The target, the bacterial toxin YafO: MIRVFTSKLLVEALTPEERQALIADFKQYKAGILPAAFGKDVPYDHAFNLDVIKQEQVRHIHLAESSVGFPVLLTQMKRTSDTHLAYCRGFRNDNCYLLMAILQPNAHQLARSNQVMYQLGVMAQLFRQKF

The starting design, an 82-residue minibinder: NYEKELKELLEKMRKILEKFYSAFFEEDGGGSSSDDSSEVSDDDKKELKELYEQLKALAKKHGDTSPEIKLIAIFAKAGLGL

Modelled complex:
């Protein structure tokens, strides 16, 4: 059974309805059903990424920027956007996930900010120490 | 020098925020009391609030409306429980 946690950052960024929809989509996604809102899902593993981001295996999912989602004919790897959901998986409990933040606008540029990414890395580290 | 002042301020915020992150997680089922704020003193909350106000003031003085600064301010706001 998939257990999904949200950070207070995500709560500040979303209405309750948006948060519930995101959580439901994420649970479906990890159960093997690709939601229309979800696209490319890759780790932060570039040379410029901080060691803590890589060590804690922080990943991001590209989110559709329209209410109708990504075109159904696009494969997941081709579903790209500049709005990214940063998340991580538990360390001891591989059914636990933390949804940390939505990076927008210009998510690719935000991911180059060591100030932003350090905070996400430490948050992931603490989550993964508990789970 | 704005860049230097901002960097020093953000470093202080980074260090103080680490004390708050253990209380940041909520399971989707709601009503969870995963709030373990016993590590966070009133002095720590006061320091975070002061740094948050300093960040807003510094950014306003220099006209900084970047998404980076706005996102970091949200980190502090979430830590304060606002």

The site on YafO combined a helical face, running from Gln115 to Phe127, with an exposed strand around Val4 to Thr6 and the neighbouring Lys8 and Leu9. The binder set its first and third helices against this surface and paired a short strand with the target's. All structures and binding changes described here were predicted by computation, and none was measured.

Round 1 tried Phe75Asp in the binder's third helix, which was predicted to be strongly deleterious. The phenylalanine had rested against YafO's Leu9 and Gln119, and without it the binder could not be placed reliably. Trading a large ring for a short, charged side chain probably cost packing and buried a group that prefers water.

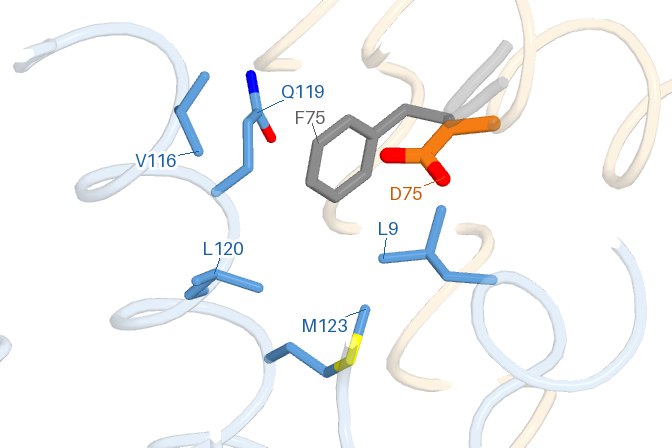
Phe75Asp overlaid on the earlier pose, with the old side chain gray, the new one orange and target residues, including Leu9 and Gln119, blue. Here and below, any dashes link polar atoms that lie close in one sampled model; the text counts only contacts that most of the models share.

In round 2, Arg14Lys in the first helix was predicted to be neutral. Lysine still lay against the target's Tyr118, but gave up arginine's hydrogen bond to it and the contact with Gln119. Those interactions apparently mattered little, and the starting design remained the current lead.

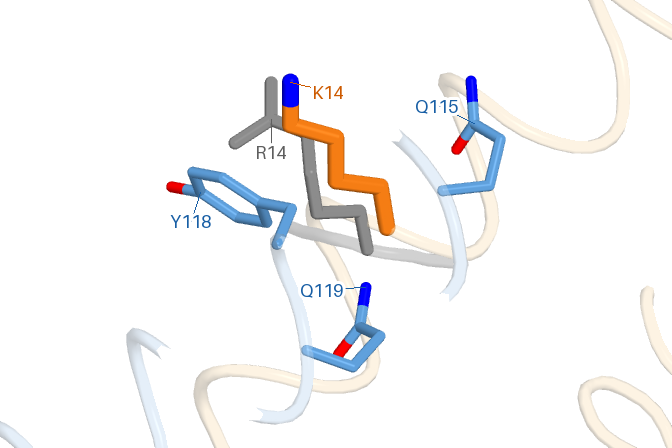
Arg14Lys beside target residues Gln115, Tyr118 and Gln119.

Round 3 combined Phe24Tyr with Phe75Asp, for a large negative predicted effect. The binder's loop residue Phe24 had touched YafO's Met123 and Lys8, sharing a backbone hydrogen bond with the latter. No dependable complex emerged, but Asp75 alone had done the same, so little could be learned about the tyrosine.

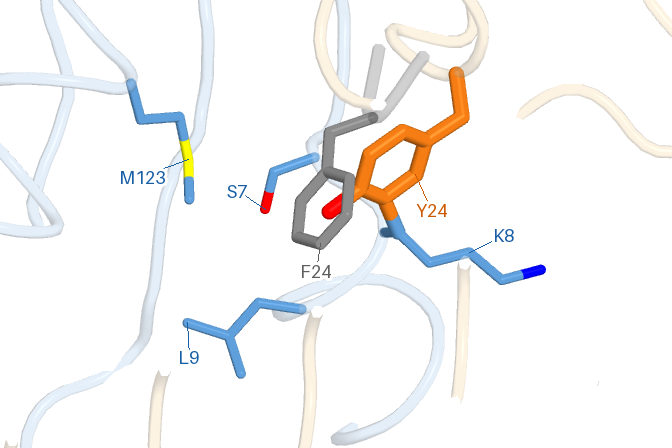
Phe24Tyr near the target's Lys8, Leu9 and Met123.

Phe25Tyr, on the binder's strand, came in round 4 and was predicted to be beneficial. The ring kept its contacts with YafO's Leu98 and Phe127 while exchanging Met123 and Leu126 for Phe5 and Phe131. These more aromatic surroundings may have suited it well enough to outweigh a lost hydrogen bond between the binder's Glu26 and the target's Thr6. This variant became the current lead.

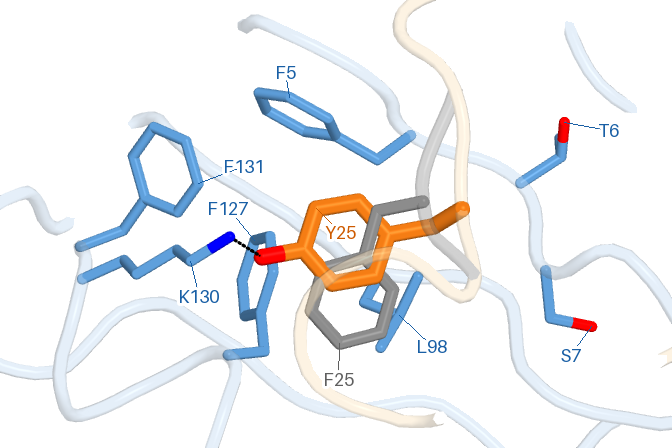
Phe25Tyr among target residues Phe5, Leu98, Phe127 and Phe131.

Round 5 paired Tyr21Met with Glu68Ser, and the predicted effect was sharply negative. In the first helix, Tyr21 had hydrogen-bonded to YafO's Gln119 and covered Val122 and Met123; in the third, Glu68 had hydrogen-bonded to the target's Ser113. Methionine lacks the hydroxyl and serine has less reach, but with no trustworthy structure and two simultaneous mutations, neither could be singled out.

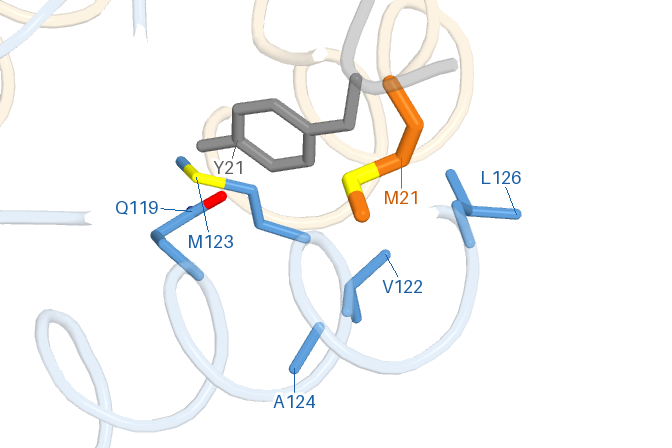
Tyr21Met superimposed on the earlier pose, by the target's Gln119, Val122 and Met123.

Tyr21Trp and Leu71Glu, in round 6, were together predicted to be highly deleterious. The binder's Leu71 had made a hydrophobic contact from the third helix to YafO's Val116, and the variant's placement was uncertain. A charge there could have been costly, as could a bulkier ring in place of Tyr21.

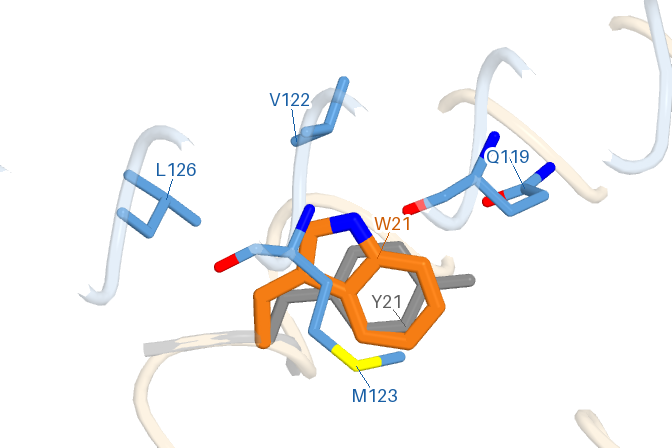
Tyr21Trp laid over the earlier pose, with target residues Gln119, Val122, Met123 and Leu126.

Round 7 introduced Asp28Gly in the loop after the binder's strand, leaving predicted binding essentially unchanged. Glycine lost the salt bridge to YafO's Lys27 and the contact with Ile23, but preserved the backbone hydrogen bond to Val4. The binder's Gly29 also gained a hydrogen bond to the target's Gln20, which may have compensated. The mutation was not carried forward.

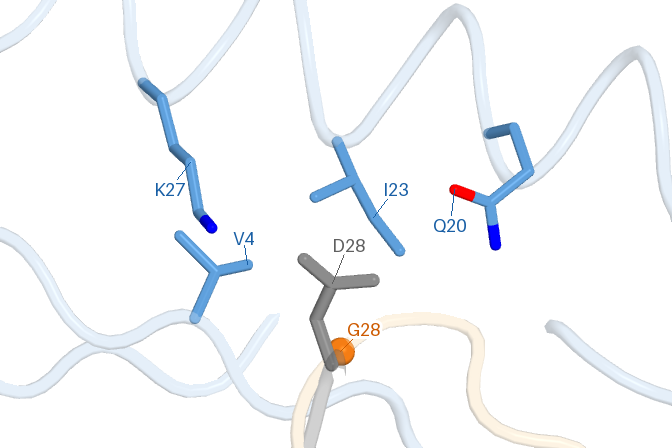
Asp28Gly with the target's Val4, Gln20, Ile23 and Lys27.

For Pro67Met, in round 8, the predicted effect was strongly negative. Proline had sat early in the third helix against YafO's Pro105 and Leu110, and the variant had no convincing bound arrangement. The compact, rigid ring may have both fitted that surface and helped start the helix.

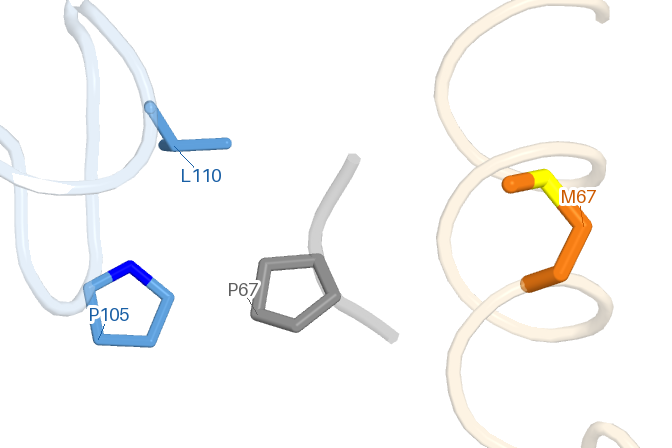
Pro67Met overlaid on the earlier pose, next to target residues Pro105 and Leu110.

Round 9 brought Asp28Glu and Glu68Met, a pair predicted to be severely deleterious. No reliable model showed what became of their respective contacts with YafO's Lys27 and Ser113. Methionine cannot reproduce glutamate's hydrogen bonding, although the longer acid at position 28 might also have contributed.

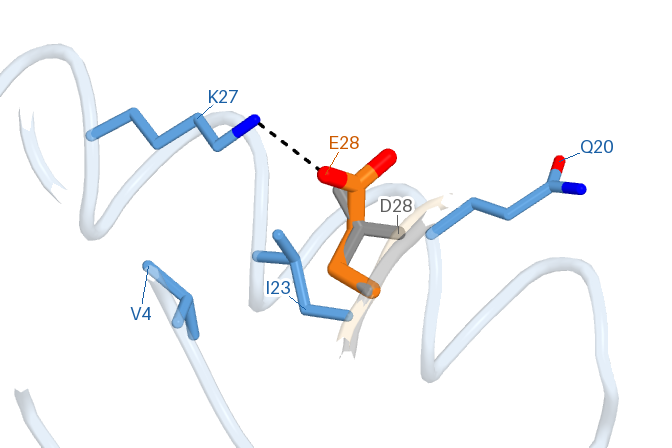
Asp28Glu near YafO's Val4, Ile23 and Lys27.

Round 10 tested Glu68Trp alone, and its predicted effect was large and negative. The binding geometry became uncertain, suggesting that the spot beside the target's Ser113 needed glutamate's hydrogen bond, had no room for a bulky ring, or both.

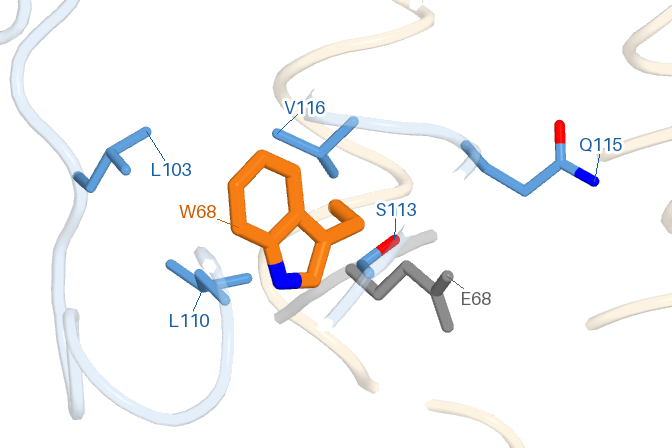
Glu68Trp placed on the earlier pose, among target residues Leu110, Ser113 and Val116.

In round 11, the loop mutations Ala23Asn and Asp28Asn were predicted to be neutral together. Binder position 23 only grazed the target in either form. Asn28 kept the backbone bond to YafO's Val4 and replaced the Lys27 salt bridge with a hydrogen bond, while the binder's Gly29 gained hydrogen bonds to the target's Thr6 and Arg19. The charge at position 28 again looked dispensable, and the current lead stood.

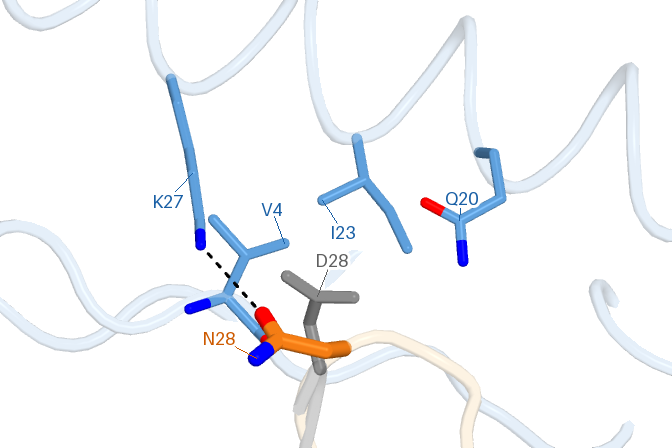
Asp28Asn alongside target residues Val4, Gln20, Ile23 and Lys27.

Leu71Lys with Phe75Tyr, in round 12, had a strongly negative predicted effect. In the current lead, Leu71 met YafO's Val116 and Phe75 nestled among its Leu9, Gln119, Leu120 and Met123. Both mutations added polarity to this largely hydrophobic patch, a plausible reason why no credible complex was found.

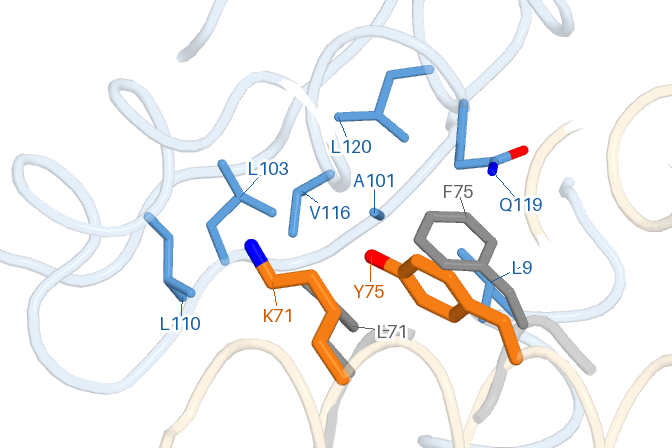
Phe75Tyr and Leu71Lys superimposed on the earlier pose, facing the target's Leu9, Val116, Gln119 and Leu120.

Round 13 joined Leu10Arg to Asp28Glu and was predicted to be very deleterious. The first helix's Leu10 had leaned on YafO's Gln115, and the variant could not be positioned with confidence. Losing that packing was one possible cause, but Asp28Glu was never tried alone and could not be cleared.

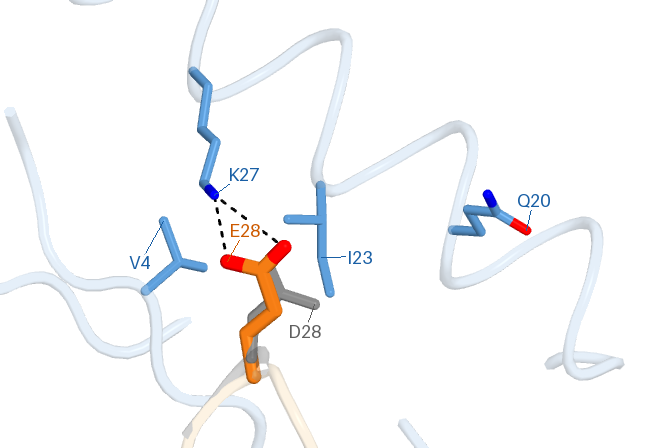
Asp28Glu and the surrounding target residues Val4, Gln20, Ile23 and Lys27.

The prediction for Pro67Ile, in round 14, was heavily negative. Like methionine, isoleucine gave no dependable fit against the target's Pro105 and Leu110. Both are hydrophobic, so proline's shape or backbone constraint probably mattered more than greasiness alone.

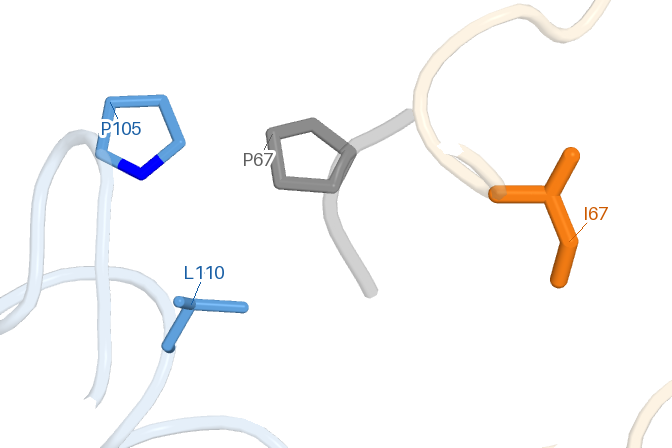
Pro67Ile laid over the earlier pose, beside YafO's Pro105 and Leu110.

Round 15 combined Arg14Gln with Ile74Leu, which together were predicted to be strongly beneficial. Gln14 lay against YafO's Tyr118, just as arginine had in the current lead. In the third helix, Leu74 kept isoleucine's contact with the target's Leu9 and also reached Glu12. Leucine branches farther from the backbone and favors helices, which may have improved the fit, though neither mutation was isolated. Both were carried forward.

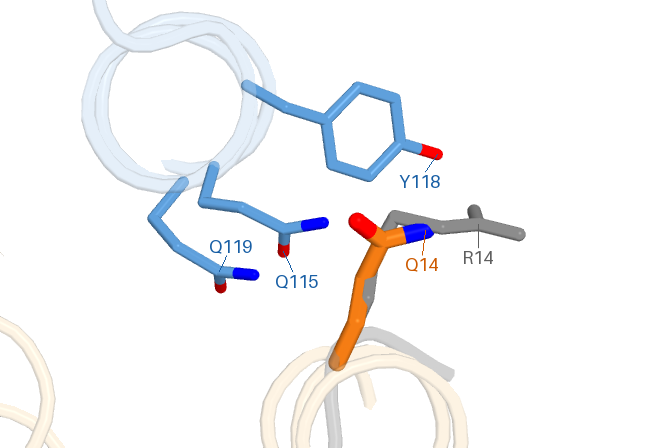
Arg14Gln by the target's Gln115, Tyr118 and Gln119.

In round 16, Leu71Ile and Leu74Trp had a large negative predicted effect. Ile71 retained YafO's Leu110 and Val116 but lost Leu9, while Trp74 kept Leu9 and traded Glu12 for Ala13. Elsewhere the binder gained contacts with the target's Gln115 and Val122, but its Pro67 left Pro105 and its Phe75 left Met123. The altered shapes seem to have nudged the third helix out of its seat.

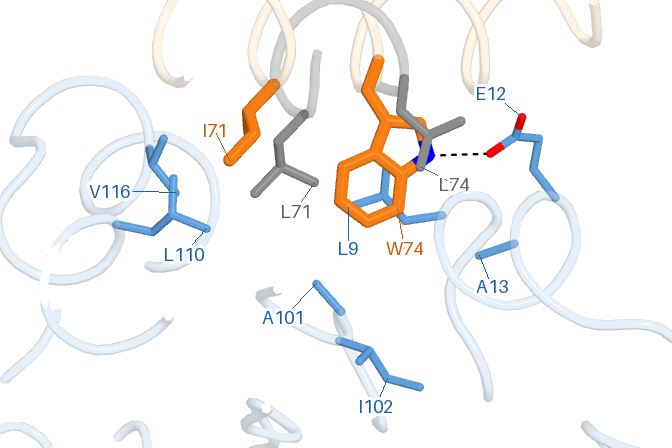
Leu74Trp and Leu71Ile with target residues Leu9, Glu12, Ala13, Leu110 and Val116.

The best design came from round 15, carried Arg14Gln, Phe25Tyr and Ile74Leu, and was predicted to bind far better than the start: NYEKELKELLEKMQKILEKFYSAFYEEDGGGSSSDDSSEVSDDDKKELKELYEQLKALAKKHGDTSPEIKLIALFAKAGLGL

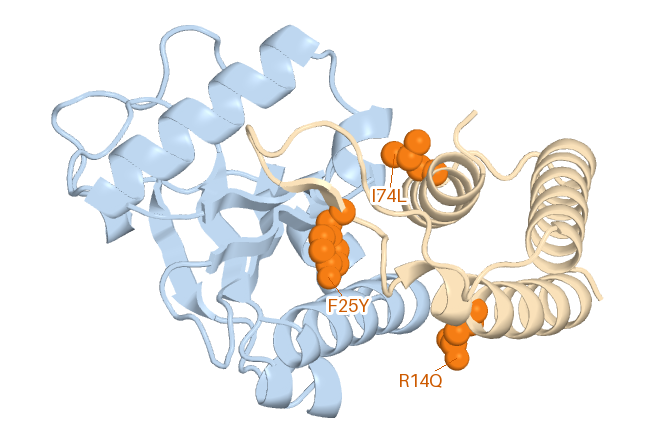
The final complex, with YafO pale blue, the binder pale orange and the side chains changed from the start as orange spheres.

The predictions favored a binder that pairs its backbone with YafO's strand and sets Tyr25 among the target's Phe5, Leu98, Phe127 and Phe131. On the binder's third helix, they favored a rigid Pro67, a hydrogen-bonding Glu68 and a hydrophobic face of Leu71, Leu74 and Phe75 around the target's Leu9. On the first helix, Gln14 did well in company with Leu74, while Leu10 and Tyr21 looked worth keeping, though they were changed only in pairs. Binder positions 14 and 28 did not appear to need a charge. The changes to avoid were replacing Pro67 or Glu68 and putting a charge at position 75, along with, on the evidence of paired mutations, adding polarity or bulk to the third helix's hydrophobic face.